# A nanobody against a helical face of an ABC transporter domain

The binder covers a largely helical surface of an ABC transporter domain-containing protein from Alphaproteobacteria. Leucine, valine and aromatic side chains lie among charged ones here, beside a loop rich in lysine and arginine.

Target sequence: MQVNYGPVIAVKKVDLFVNQGETVVLLGANGAGKSSTLLSIAGVANKLLGKVEFSGKDITKFSPEKILTLGIATVPENRDIFPDLSVKENLVLGGYINRKKNNILQDTIEEVYNLFPILSERNSQVAGTLSGGEQQMLAIGRALMSKPKILLLDEPSLGLAPTIVEKIYEHIEQLKKDTNLTILLVEQHAMKALSIADRVYFLRLGEIVSSGKASDLKEKTDFKKIYFGE

Starting nanobody (VHH): QVQLQESGGGLVQAGGSLRLSCAASGSIDILIAMGWYRQAPGKEREFVATIIINGDTEYADSVKGRFTISRDNAKNTVYLQMNSLKPEDTAVYYCAVDLYGGLTDSDEPDYWGQGTQVTVSS

Backbone model:
């Protein structure tokens, strides 16, 4: 999969790919183009001159609904849960794309409950009354209800206390181990994201300035120099 | 195990308004989609409008701008406000629900109401 980011000119300067079963992390400061990159893949953002390919198909002009049908699910920065609906109602809506397939809904919701037991415990609770960390788990769980081939995560640690960030990343790590799910994750400051990554891209002002295997970067890192552009 | 009770039908002159209601009761776990179909004499049943539990709506082209669907999730009740009624809107209006999916797909709704008559005279 390739994504080009930004307005007319900057779109051509962000080239990245994600292999099946791989966890790729896109790191960058606020305003570097992280969310625009994810939203372009999801079909929400305008892609002026860029191209997005999925499994060899050009999906650049596909609608968000079509992209979700292909198996590309997104957890946006704002989480976009339905705060007036219950946890279970949010999860069932996440499975809407598969609504005509017998028994998939029940099996999938049980898989999500196993990954996030708190969602099972609070399945009848109104989602708006959950803590921020629990709402983040619900947002991820809802995206998983579509049984995606690739999961796009937009700053999953945003606005969460460090101990809650650790729990969120423990759940993402377990998801990666249990399902071999393909993940593209964007973050600003989360060193914990590097611990689960296979490959990392560093994004600055709409351009990729560095990339590599996460294991190599941990060992040799001018990490702050690359990330903050010294 | 879900029962649907329509109300609000009747006779109205062209240009008038009616408001239909449909309450769902019984063993309801989740009620994702609620909506309305209609059947005029000698015609096949046709889609009118639907509303999803999250508030998303869809309308048949023939009623857009004249009909408004809404729902009260706490009461499991759907409403159809019908304005600027025309004689061609005359039909039996059926409430329909789908527990886990949408109404406008090719599959049948999970449950149907018994219908309420709407008659628009010229």
């Amino acid at each position: 999969m390739q994504v080009n980011y930004g307005p007319v000119i900057a779109v051509k300067k962000v080239d990245l790919f994600v292999n099946q079963g791989e966890t790729v992390v896109l790191l960058g400061a606020n305003g570097a183009g992280k969310s625009s990159t994810l939203l372009s893949i999801a079909g929400v953002a305008n892609k002026l001159l860029g191209k997005v390919e999925f499994s060899g198909k050009d999906i650049t002009k596909f609608s968000p609904e079509k992209i979700l049908t292909l198996g590309i699910a997104t957890v946006p920065e704002n989480r976009d849960i339905f705060p007036d609906l219950s946890v279970k109602e949010n999860l069932v809506l996440g499975g809407y794309i598969n609504r005509k397939k017998n028994n998939i809904l029940q099996d999938t919701i049980e898989e999500v409950y196993n990954l996030f037991p708190i969602l099972s415990e609070r399945n009848s609770q109104v989602a708006g009354t959950l803590s921020g960390g629990e709402q983040q788990m619900l947002a991820i769980g809802r995206a998983l209800m579509s049984k995606p081939k690739i999961l796009l995560l937009d700053e999953p640690s945003l606005g969460l206390a460090p101990t809650i960030v650790e729990k969120i990343y423990e759940h993402i790590e377990q998801l990666k181990k249990d399902t071999n799910l393909t993940i593209l994750l964007v973050e600003q400051h989360a060193m914990k994201a590097l611990s689960i990554a296979d490959r990392v891209y560093f994004l600055r002002l709409g351009e990729i300035v560095s990339s590599g295997k996460a294991s190599d970067l941990k060992e040799k890192t001018d990490f702050k120099k690359i990330y903050f552009g010294e | 195990q879900v029962q649907l009770q329509e109300s609000g039908g009747g006779l109205v002159q062209a240009g008038g308004s009616l408001r239909l209601s449909c309450a769902a009761s019984g063993s309801i776990d989740i009620l994702i989609a609620m909506g309305w179909y209609r059947q005029a004499p000698g015609k096949e049943r046709e889609f009118v409008a639907t509303i999803i539990i999250n508030g998303d709506t869809e309308y048949a082209d023939s009623v857009k701008g004249r009909f408004t669907i809404s729902r009260d999730n706490a009461k499991n009740t759907v409403y159809l406000q019908m304005n600027s009624l025309k004689p061609e809107d005359t039909a039996v209006y059926y409430c329909a629900v789908d527990l886990y999916g949408g109404l406008t797909d090719s599959d049948e709704p999970d449950y149907w109401g018994q219908g309420t008559q709407v008659t628009v005279s010229s």

Every structure and outcome below is computed, and none rests on a binding measurement. Residues are numbered sequentially along each chain, without an antibody numbering scheme. A script chooses the mutations, all in the binder, and each variant is built on and compared with the working design, the best one so far.

## CDR1 and CDR2 on the helical face

Ile30→Val shortens a CDR1 side chain that rests against the target's Lys88, Glu89 and Val92. Predicted engagement of the target intensifies, and this variant becomes the working design. Valine keeps the same neighbours, while the binder's Tyr100 gains contact with target Val92 and its Asp105 loses a salt bridge to target Arg99. The smaller branched side chain may let the nearby loops settle differently.

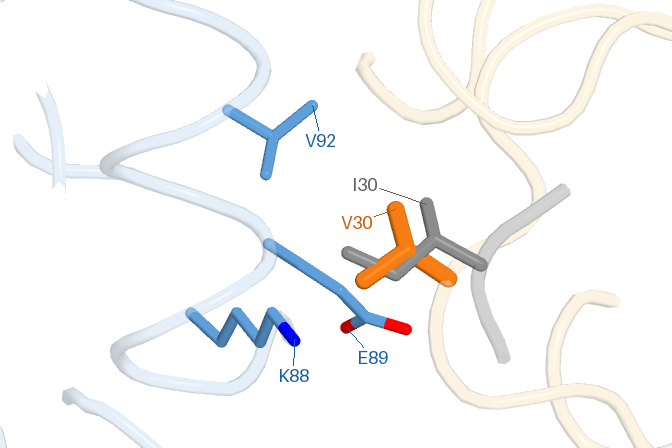
Ile30→Val beside target Lys88, Glu89 and Val92, with the old side chain in gray, the new one in orange and target residues in blue. These views use one predicted model apiece and draw its polar contacts as dashes; only those that persist from model to model count as bonds in the text.

Ile52→Leu alters a CDR2 residue that lies against the target's Tyr96. For this variant, the computed strength of binding shrinks, so Ile52 stays. Leucine still meets that tyrosine, and the contacts do not explain the loss. Isoleucine's branch near the backbone may support the local shape better.

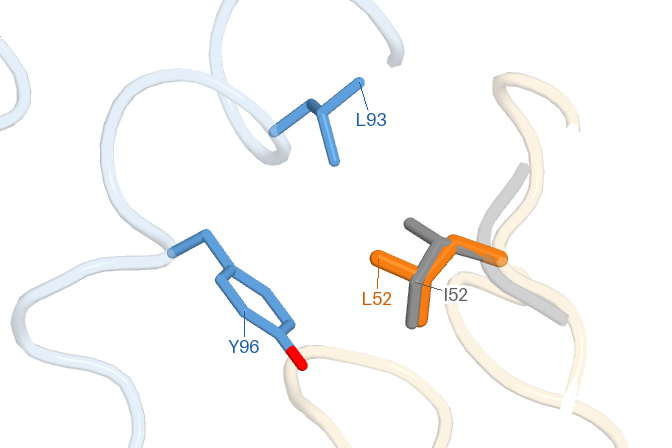
Ile52→Leu with target Leu93 and Tyr96.

## CDR3 and the basic loop

Thr104→Asn changes a CDR3 residue that has no consistent contact with the target. The mutation raises predicted affinity and is carried forward. Asparagine only grazes the target's Asn102, but the binder shifts position: its Tyr100 now reaches target Lys88 and Gln106, while its Ile32 leaves target Leu93. The gain plausibly owes more to this repositioning than to the asparagine's own contact.

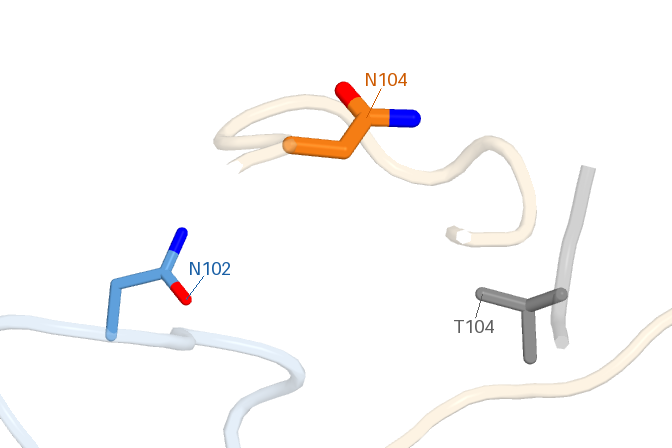
Thr104→Asn near target Asn102, with the old binder laid onto the new pose.

Val30→Ile + Ile52→Leu + Ser106→Thr changes every CDR. Beforehand, Val30 meets target Lys88, Glu89 and Val92, Ile52 meets target Tyr96, and Ser106 has no lasting partner. The variant shows much poorer modelled binding and is set aside.

Positions 30 and 52 keep their neighbours, and Thr106 forms a hydrogen bond to target Lys100. The binder's Ile32 regains target Leu93 and its Asp107 forms a salt bridge with target Arg99, but its Tyr100 loses target Lys88 and Gln106. Leu52, already unfavorable alone, may contribute, although the mutations cannot be separated here.

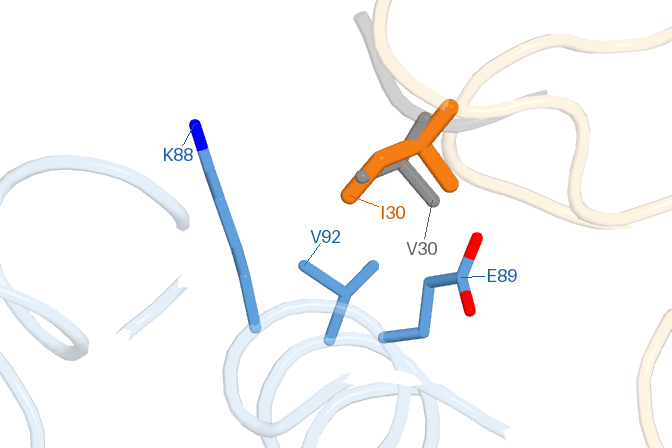
The Val30→Ile mutation with target Lys88, Glu89 and Val92.

## The edges of the site

Asn54→Tyr places a large ring in CDR2, where asparagine sits against the target's Phe82 and Leu93. Predicted engagement wanes sharply, and Asn54 is retained. Tyrosine touches the same residues, so the contacts alone give no explanation. Despite the hydrophobic neighbours, there may be too little room for a ring.

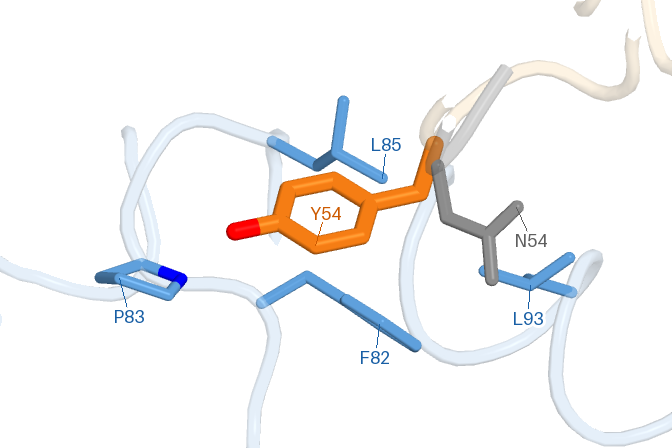
Asn54→Tyr among target Phe82, Pro83, Leu85 and Leu93.

Leu103→Thr replaces a CDR3 residue that only brushes the target's Asn102. The expected strength of binding persists at about the same level, and the working design keeps leucine. Threonine makes no stable contact, which suggests that the original touch contributes little.

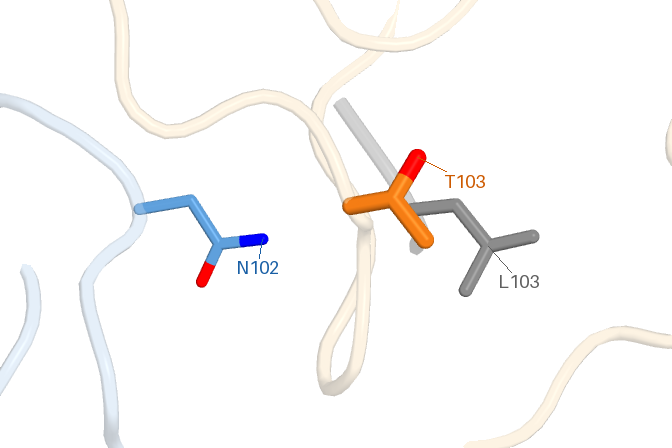
Leu103→Thr near target Asn102.

Asp98→Glu lengthens a CDR3 acid that is hydrogen-bonded to the target's Tyr96. This lowers predicted affinity, so Asp98 stays. Glutamate gives up that bond, forms salt bridges with target Arg99 and Lys100, and lies along the lysine. Exposed charge pairs compete with water and may be worth less here than the shorter acid's well-placed hydrogen bond.

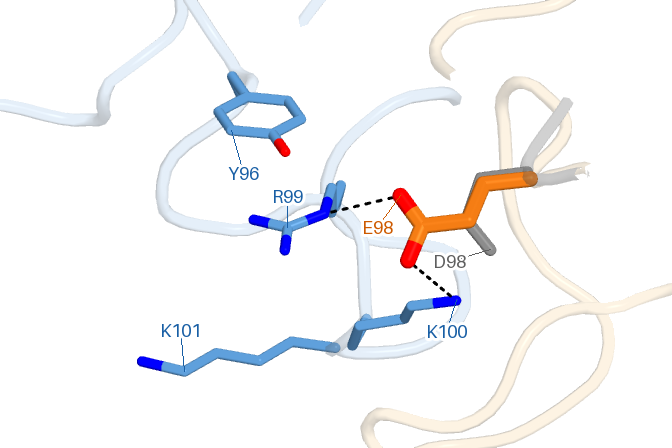
Asp98→Glu with target Tyr96, Arg99, Lys100 and Lys101.

## Around the target's Lys88 and Val92

Val30→Ile + Leu99→Ala + Asp105→Thr combines mutations in CDR1 and CDR3. Val30 rests on target Lys88, Glu89 and Val92, Leu99 has no regular contact, and Asp105 donates or accepts a hydrogen bond with target Asn102. The variant shows better predicted binding and becomes the working design.

Ile30 keeps valine's partners, Ala99 remains without a steady contact, and Thr105 just skims target Lys100 and Lys101. The binder's Ala33 and Asp98 now nestle against target Tyr96. A reshaped CDR3 may allow a closer fit there, but no single mutation can take the credit, and the result does not show that isoleucine beats valine at position 30.

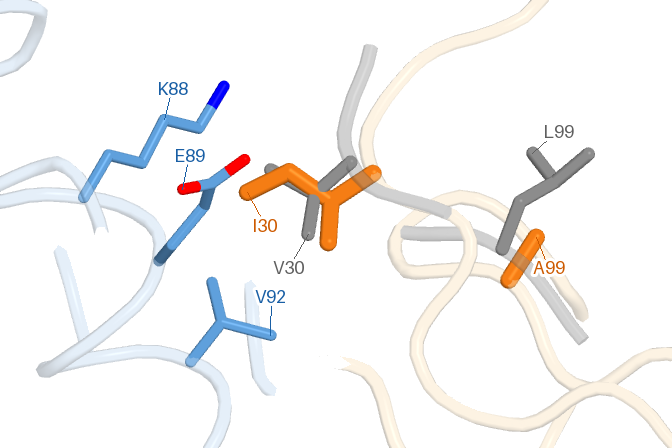
Val30→Ile + Leu99→Ala, shown with target Lys88, Glu89 and Val92.

Tyr100→Glu replaces a CDR3 aromatic residue that spans target Lys88, Val92, Leu105 and Gln106 and makes a backbone hydrogen bond with that glutamine. Modelled engagement wanes steeply, and Tyr100 stays. Glutamate still touches target Val92 and forms a salt bridge with target Lys88, but the binder's Asp29 loses its own bridge to that lysine. The variant seems to sacrifice broad packing merely to swap one charge pair for another.

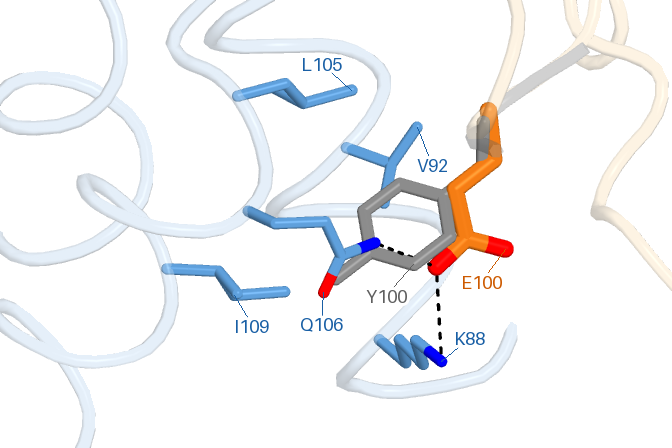
Tyr100→Glu with target Lys88, Val92, Leu105, Gln106 and Ile109.

Ile30→Asn puts a polar amide where isoleucine contacts target Lys88, Glu89 and Val92. For this variant, the predicted strength of binding shrinks greatly, and the mutation is dropped. No reliable bound arrangement emerges, so new contacts cannot be described. A nonpolar side chain probably better suits the target's valine and the hydrocarbon stems of its charged neighbours.

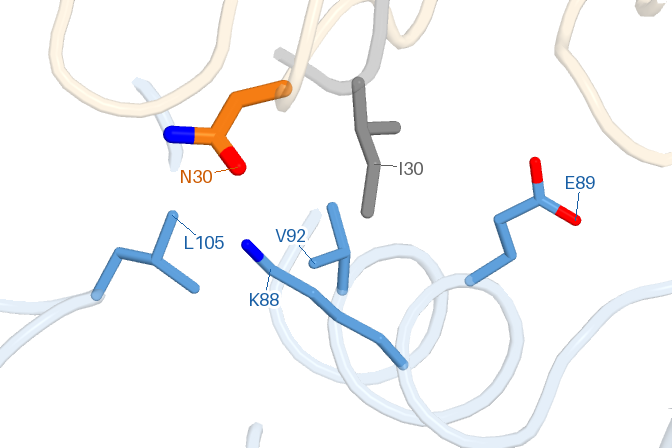
Ile30→Asn with target Lys88, Glu89, Val92 and Leu105.

## The nonpolar surface beneath the CDRs

Ile53→Thr makes a CDR2 side chain smaller and more polar where it covers target Leu85, Glu89 and Leu93. This lowers computed affinity by a wide margin, so Ile53 remains. Threonine keeps the leucines but no longer reaches the glutamate.

Elsewhere, target Tyr96 loses the binder's Ala33 and Asp98 and gains its Ile52. Target Lys100 picks up a salt bridge from binder Asp98 and a backbone hydrogen bond from binder Glu108. These additions apparently cannot offset the reduced nonpolar cover and the rearrangement around the tyrosine.

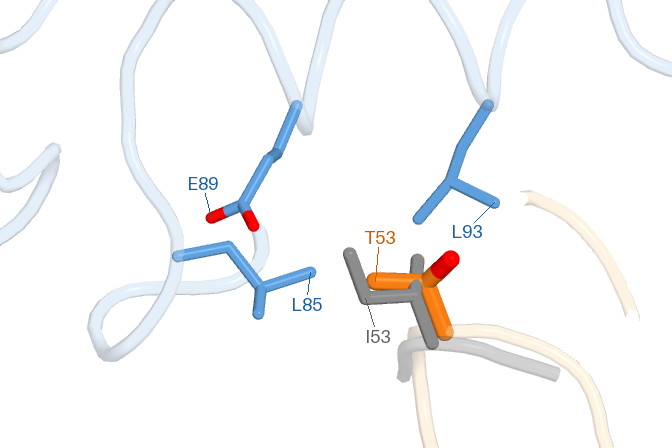
Ile53→Thr with target Leu85, Glu89 and Leu93.

Tyr100→Phe removes the hydroxyl from the ring lying across target Lys88, Val92, Leu105 and Gln106. The variant shows essentially unchanged predicted binding, and tyrosine is kept. Phenylalanine holds those neighbours and adds target Ile109, though the backbone hydrogen bond to the glutamine is absent. Taken with the glutamate variant, this suggests that the ring matters more than its hydroxyl.

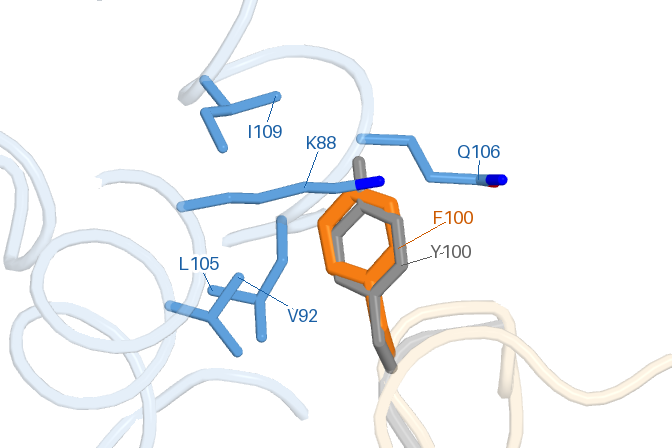
Tyr100→Phe with target Lys88, Val92, Leu105, Gln106 and Ile109.

Ile30→Phe enlarges the CDR1 side chain that meets target Lys88, Glu89 and Val92. Expected engagement wanes, and Ile30 stays. The ring reaches no new partner. Hydrophobicity alone appears insufficient at a spot that probably fits a compact, branched shape better.

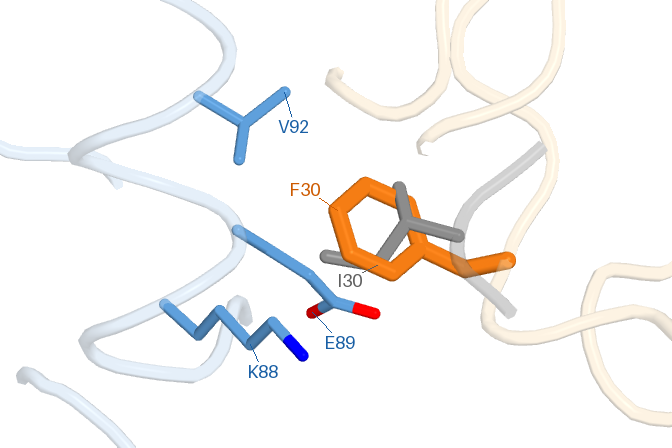
Ile30→Phe with target Lys88, Glu89 and Val92.

Ala33→His + Ile53→Phe + Gly101→Asp adds bulk to each CDR. Ala33 lies against target Tyr96, Ile53 covers target Leu85, Glu89 and Leu93, and Gly101 lightly contacts target Gln106. For this variant, the modelled strength of binding shrinks severely, and the working design stands.

His33 keeps the contact with target Tyr96 and adds a hydrogen bond, Phe53 extends to target Val92, and Asp101 stays marginal. The binder's Asp98 leaves the tyrosine for a salt bridge with target Lys100, while its Ile52 comes against the tyrosine ring. Crowding may displace Asp98, but the loss cannot be assigned to any one mutation.

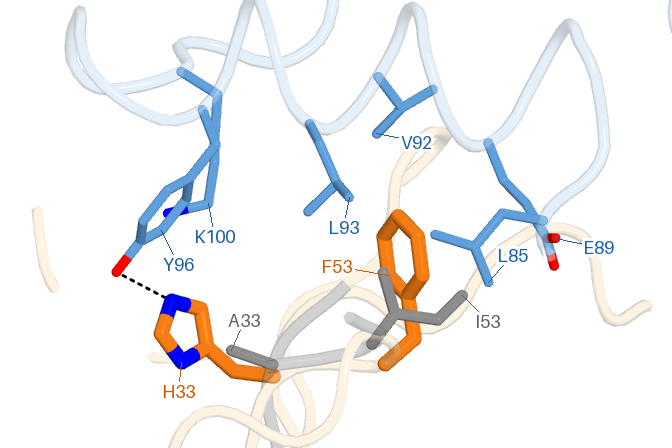
Ala33→His + Ile53→Phe with target Leu85, Glu89, Val92, Leu93, Tyr96 and Lys100.

## The whole interface

The best design overall is the Val30→Ile + Leu99→Ala + Asp105→Thr variant. With position 30 back at isoleucine, it differs from the start by Leu99→Ala + Thr104→Asn + Asp105→Thr, all in CDR3. It is predicted to bind far better than the starting nanobody, and its interface is modelled with confidence.

Final sequence: QVQLQESGGGLVQAGGSLRLSCAASGSIDILIAMGWYRQAPGKEREFVATIIINGDTEYADSVKGRFTISRDNAKNTVYLQMNSLKPEDTAVYYCAVDAYGGLNTSDEPDYWGQGTQVTVSS

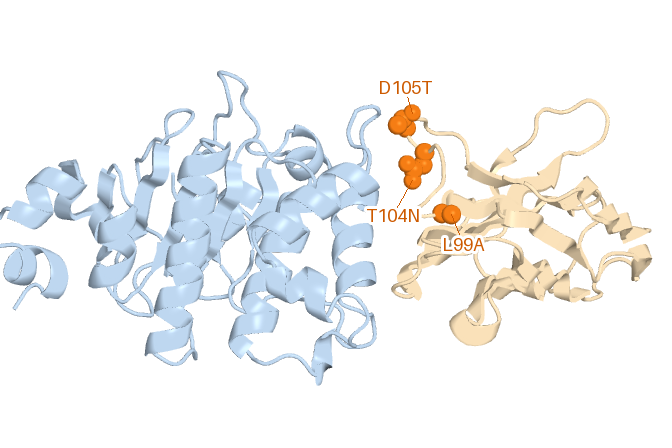
The final complex, with the target in pale blue, the binder in pale orange and the side chains that differ from the start as orange spheres.

The predictions favor closely fitted nonpolar cover of the helical face. That means isoleucine or valine at binder position 30, isoleucine at 53 over the target's Leu85 and Leu93, and tyrosine or phenylalanine at 100 across its Val92 and Leu105. In CDR2, they also prefer isoleucine to leucine at 52 and asparagine to tyrosine at 54.

In the favored arrangement, the binder's Ile32, Ala33 and Asp98 surround target Tyr96, with the short acid supplying a hydrogen bond. Binder Asp29 pairs with target Lys88, while target Arg99 takes a salt bridge from binder Asp98 and a backbone hydrogen bond from binder Asn104. Binder positions 29 and 32 are never varied, so their preferences remain unknown.

The predictions argue against asparagine at binder position 30, threonine at 53, glutamate at 98 or 100, and rings at 30 or 54. They also discourage trading existing packing for extra salt bridges, since this target's basic residues repeatedly offer them in variants predicted to bind worse.